Client: My target is an mRNA interferase, with this sequence: MVEIYRGDVVLCDLNPVMGTEQAGIRPSVILQIDRANAVSPHTIIAPFTTKIRSVILPSHVFVPAGTGGLNQDSVLLCEQIRVIDKSRIIKVLGRLNPENLPEILRALSTILGLTIDRF

The starting design is a 78-residue helical minibinder: GKERERRRAKYKRILTIALVVLDMFQEMDAAAKANGDPQAFVEYYRQLAIVIKEELRAAVIKFREAGGNVEMFLEALQ

What is its site like?

Consultant: It is a largely hydrophobic surface with charged residues around it. Binder helix 1 lays Thr16, Ile17, Val20 and Val21 across a patch that includes target Ile44, Ile81, Leu105, Leu108 and Leu112. Helix 2 meets the target's C-terminal loop, from Leu114 to Phe119, and helix 3 touches target Val83. All structures and outcomes here are computed predictions, untested by experiment.

Client: The first trial is Phe41→Lys, in helix 2. What happens?

Consultant: Predicted binding is greatly improved, and this becomes the current lead. Lysine rests against target Phe119 as phenylalanine did, and binder Tyr44 now reaches that ring too. A flexible chain with a charged tip may suit this edge better, leaving room for the tyrosine.

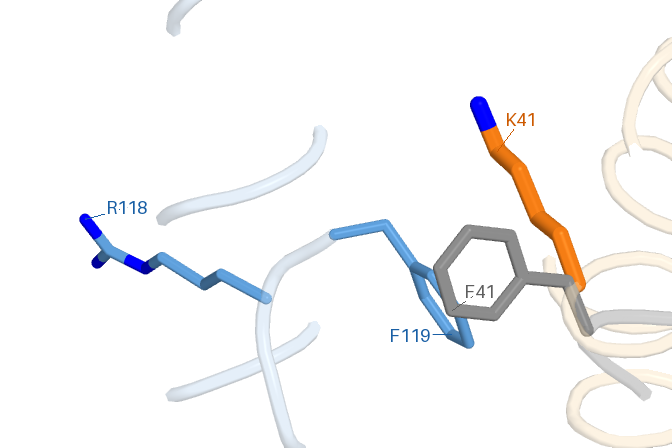
Phe41→Lys beside target Arg118 and Phe119, with the old side chain gray, the new one orange and target residues blue. Throughout, dashed lines are the polar contacts of just the one model drawn; the description keeps to bonds found in a majority of the models.

Client: What about Arg13→Leu in helix 1?

Consultant: The swap is predicted to be tolerated, with no real gain, so the lead stays. Arginine hydrogen-bonds to the backbone of target Glu79, whereas leucine only grazes target Glu79 and Ile81. That bond appears dispensable.

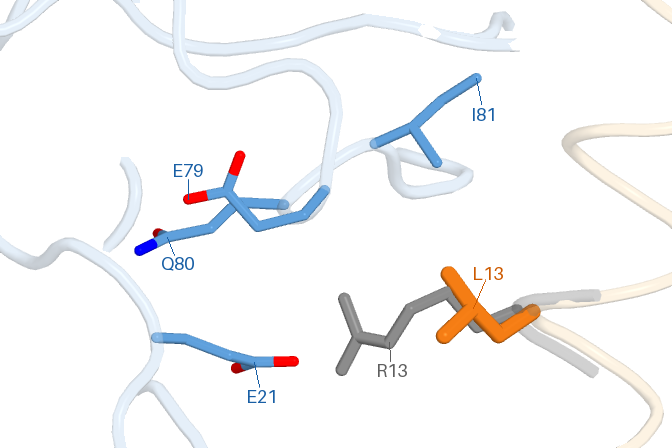
Arg13→Leu near target Glu21, Glu79, Gln80 and Ile81.

Client: And Glu55→Lys in helix 2?

Consultant: The modelled interaction gets stronger, and the swap is kept. Glutamate has no lasting contact with the target, but lysine lies against target Leu114. Its longer hydrocarbon stretch probably covers the leucine while its charge stays in water.

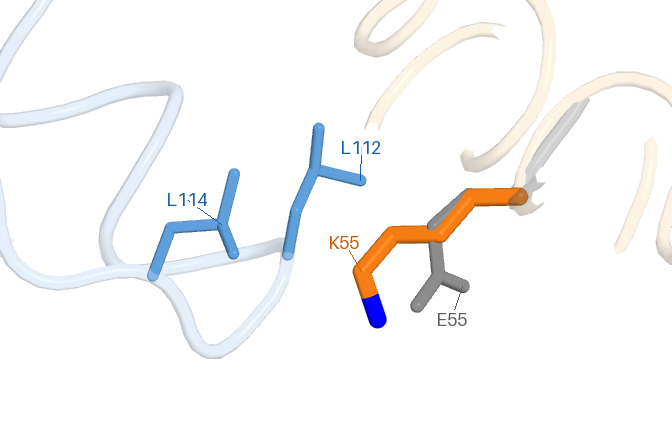
Glu55→Lys with target Leu112 and Leu114.

Client: How does Leu48→Phe, in the same helix, fare?

Consultant: Predicted binding is essentially unchanged, so Leu48 remains. Leucine touches target Ile116, and the larger ring reaches target Leu114 as well, but the wider contact brings no evident benefit.

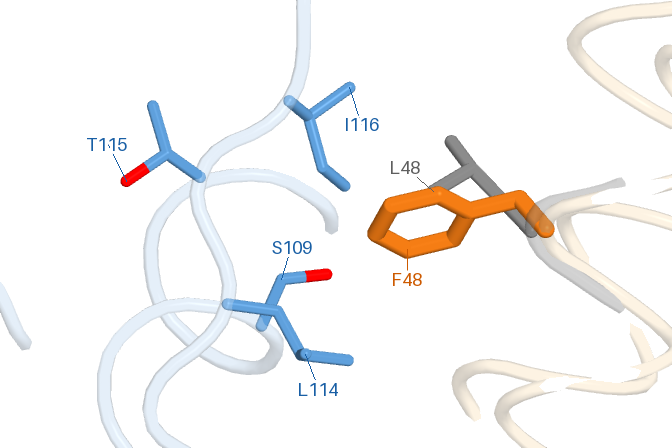
Leu48→Phe among target Ser109, Leu114, Thr115 and Ile116.

Client: This trial pairs Glu27→Tyr in helix 1 with Ala40→Ile in helix 2. What comes of it?

Consultant: The pair is predicted to be damaging and is dropped. Glu27 forms a salt bridge with target Arg6, which the uncharged tyrosine merely brushes. Ala40 skims target Phe119, while isoleucine finds no steady partner. The lost charge pairing is a likely cause, though the swaps are not separated.

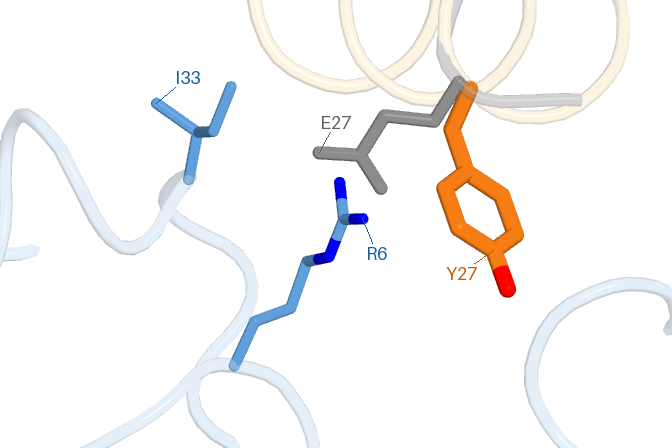
Glu27→Tyr near target Arg6 and Ile33.

Client: What does Val21→Tyr do in helix 1?

Consultant: The modelled interaction gets much weaker, so valine stays. It nestles among target Leu105, Leu108 and Leu112. Tyrosine keeps those neighbours, extends to target Ile116 and Phe119, and hydrogen-bonds to the backbone of target Leu105 and Ser109. Although other contacts with the target's tail also appear, binder Val20 loses target Leu31 and Leu108, and binder Phe25 loses target Leu105. The bulky ring seems to lever the helix out of its seat.

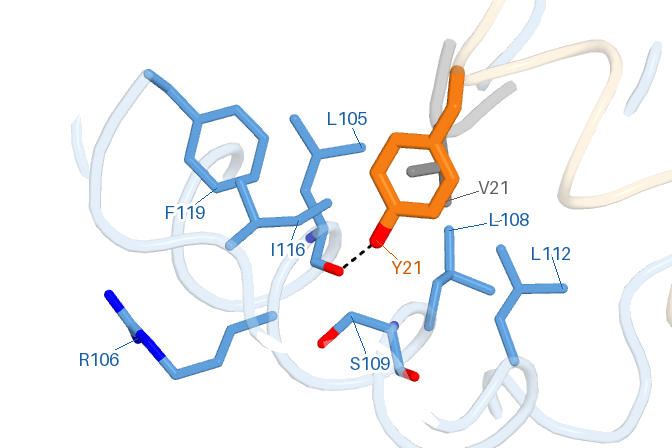
Val21→Tyr amid target Leu105, Leu108, Ser109, Leu112, Ile116 and Phe119.

Client: And Met28→Leu in helix 1 together with Ile52→Thr in helix 2?

Consultant: This pair is predicted to be advantageous, and both swaps join the current lead. Residue 28 eases away from target Leu105, and residue 52 goes from resting on target Leu114 to lightly touching it and Leu112. Meanwhile, binder Lys55 gains contact with target Leu112. The shorter side chains may let the lysine settle, but neither swap can be credited alone.

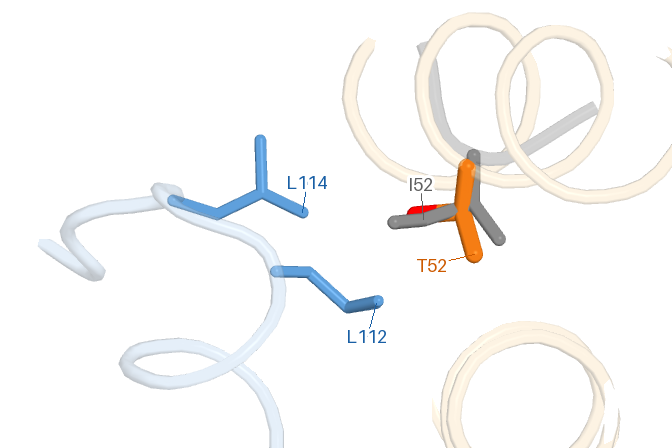
Ile52→Thr beside target Leu112 and Leu114.

Client: What about Ile14→Leu in helix 1?

Consultant: Predicted binding stays level, and the lead keeps isoleucine. It only grazes target Leu112, and leucine is similarly loose against target Ile111 and Leu112, as fits a conservative swap at the margin.

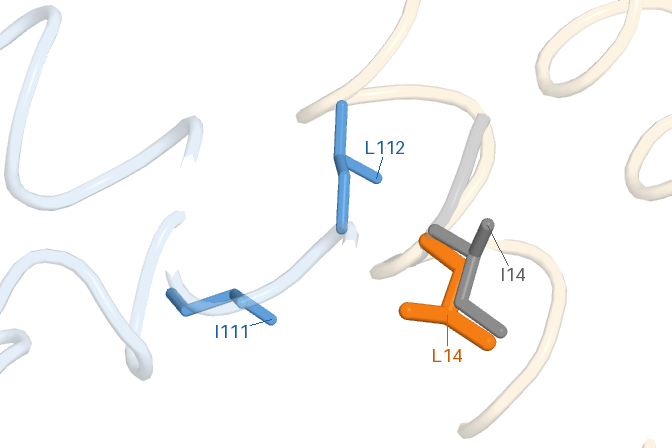
Ile14→Leu near target Ile111 and Leu112.

Client: How do Ala18→Val and Glu27→Gln, both in helix 1, do together?

Consultant: They reduce predicted binding, and neither is kept. Residue 18 contacts target Leu112 either way, while glutamine turns the salt bridge with target Arg6 into a hydrogen bond. Binder Asp23 and Met24 now engage that arginine, but binder Lys12 loses target Val83 and binder Lys55 loses target Leu112. Added bulk, lost charge or both could be shifting the binder.

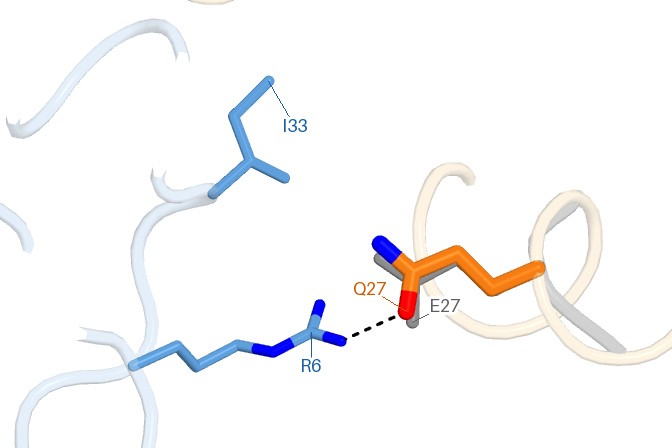
Glu27→Gln with target Arg6 and Ile33.

Client: Suppose Ile14→Leu comes with Tyr45→His in helix 2?

Consultant: The modelled interaction weakens, so the lead stands. Residue 14 still skims target Leu112, and histidine faintly touches target Phe119 where tyrosine had no stable contact. Since Leu14 alone is tolerated, suspicion falls on His45 or the combination, though the contacts do not show why.

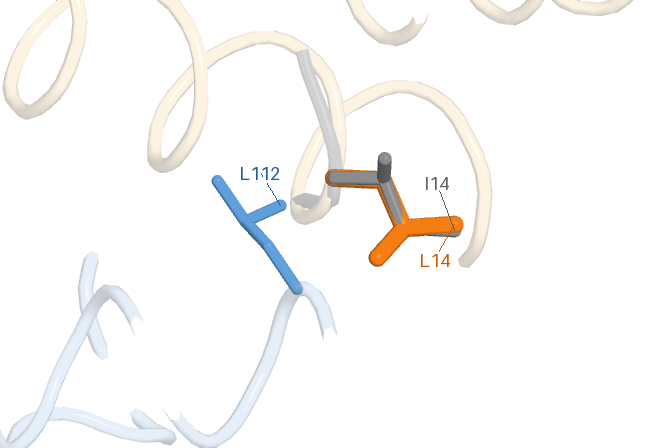
Ile14→Leu beside target Leu112.

Client: What happens with Ala40→Met in helix 2?

Consultant: It is predicted to be tolerated, without benefit, and is not adopted. Neither side chain holds a contact with the target here, so the extra length probably goes unused.

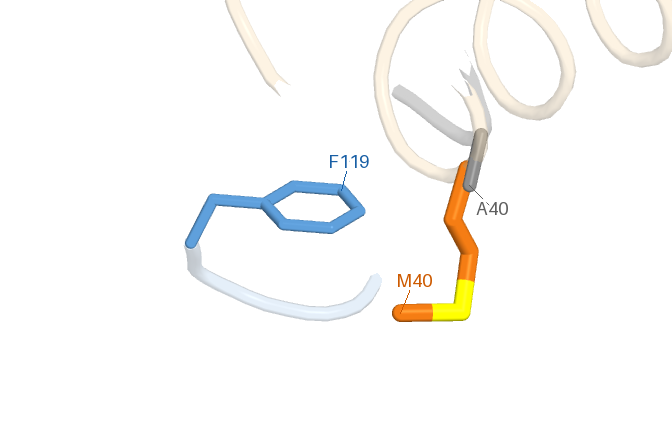
Ala40→Met with target Phe119.

Client: And Glu75→Asp in helix 3?

Consultant: Predicted binding is about the same, and Glu75 stays. Glutamate only just reaches target Arg35 in this lead, so the shorter aspartate, which falls out of contact, seems to have little to lose.

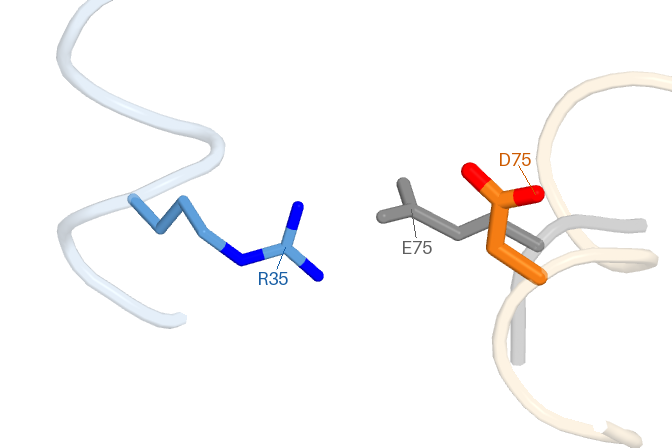
Glu75→Asp with target Arg35.

Client: How does the trial of Leu15→Ala in helix 1 turn out?

Consultant: Predicted binding improves, and Ala15 enters the current lead. Neither residue has a steady contact with the target, so the contacts do not explain the gain. Alanine favors helices, and an effect within the binder is possible.

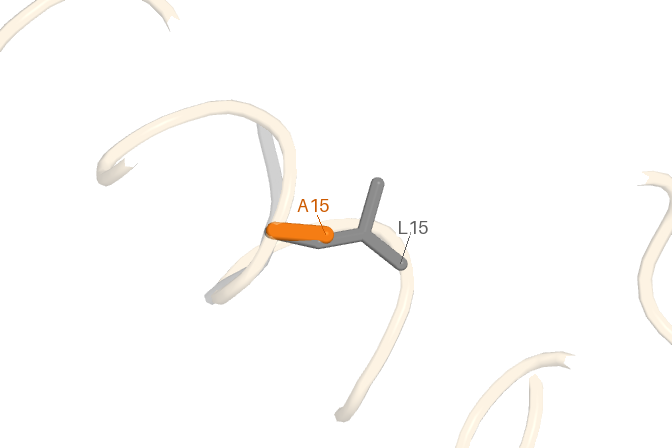
Leu15→Ala, with no target residue close enough to draw.

Client: What about Lys12→Phe in that helix?

Consultant: The modelled interaction holds steady, and lysine is retained. Both side chains lean on target Val83, suggesting that lysine's carbon chain already supplies enough nonpolar surface.

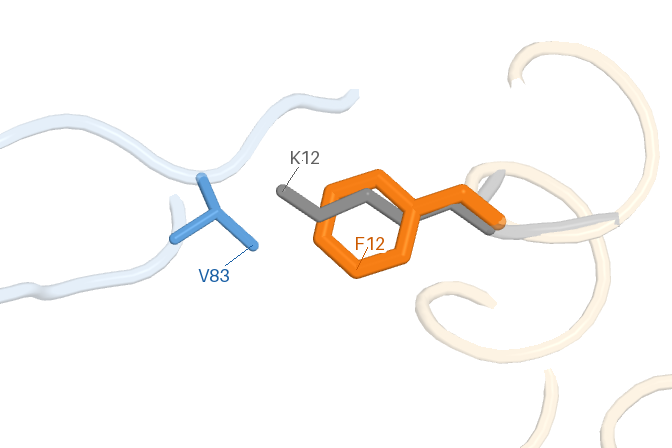
Lys12→Phe beside target Val83.

Client: And Ile17→Met, also in helix 1?

Consultant: This swap is predicted to be tolerated but no better, so the lead is unaltered. Methionine meets the same target Ile81, Leu108, Ile111 and Leu112, although binder Ala18 slips off target Leu112. The pocket apparently accepts either hydrophobic shape.

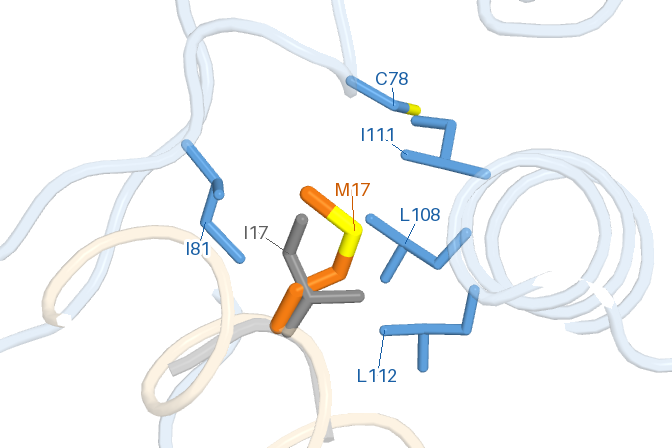
Ile17→Met among target Cys78, Ile81, Leu108, Ile111 and Leu112.

Client: What does Ile14→Asp do?

Consultant: Predicted binding is reduced, and the swap is left out. Both residues hardly touch target Leu112, but contacts move elsewhere. Binder Lys12 and Met72 leave target Val83, and binder Glu75 loses the salt bridge it makes with target Arg35 in the current lead. Binder Ala76 instead meets target Ser40 and His42, and binder Leu77 meets target Ile44. A charge near this hydrophobic surface may disturb how helices 1 and 3 sit.

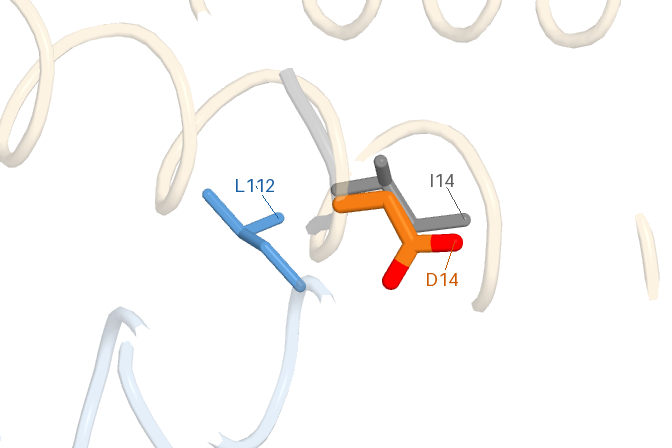
Ile14→Asp near target Leu112.

Client: Which design is best overall?

Consultant: The one carrying Leu15→Ala, Met28→Leu, Phe41→Lys, Ile52→Thr and Glu55→Lys. Its predicted binding is greatly improved over the start, and its interface is modelled with confidence. Its sequence is: GKERERRRAKYKRIATIALVVLDMFQELDAAAKANGDPQAKVEYYRQLAIVTKEKLRAAVIKFREAGGNVEMFLEALQ

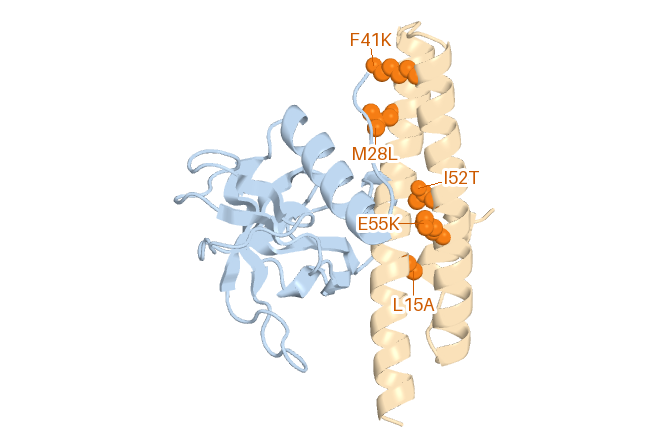
The whole final complex, with the target pale blue, the binder pale orange and side chains that differ from the start as orange spheres.

Client: So what does this target want from a binder?

Consultant: The predictions favor a closely fitting helix 1, with Thr16, Ile17, Ala18, Val20, Val21, Met24 and Phe25 covering the hydrophobic patch. Position 17 can be isoleucine or methionine, while 21 does far better as compact valine than as tyrosine. Glutamate at 27, opposite target Arg6, looks worth keeping, although both replacements came with another swap.

Along the target's C-terminal loop, they favor lysines at binder positions 41 and 55, lying against target Phe119 and against target Leu112 and Leu114 respectively, with binder Tyr44 bonding to the backbone of target Asp117. They also favor the binder's Ala15, and its Leu28 and Thr52 as a pair.

They argue against a bulky ring at binder position 21, aspartate at 14 and possibly histidine at 45. Extra contacts alone are a poor guide, especially when they cost the central helix its fit.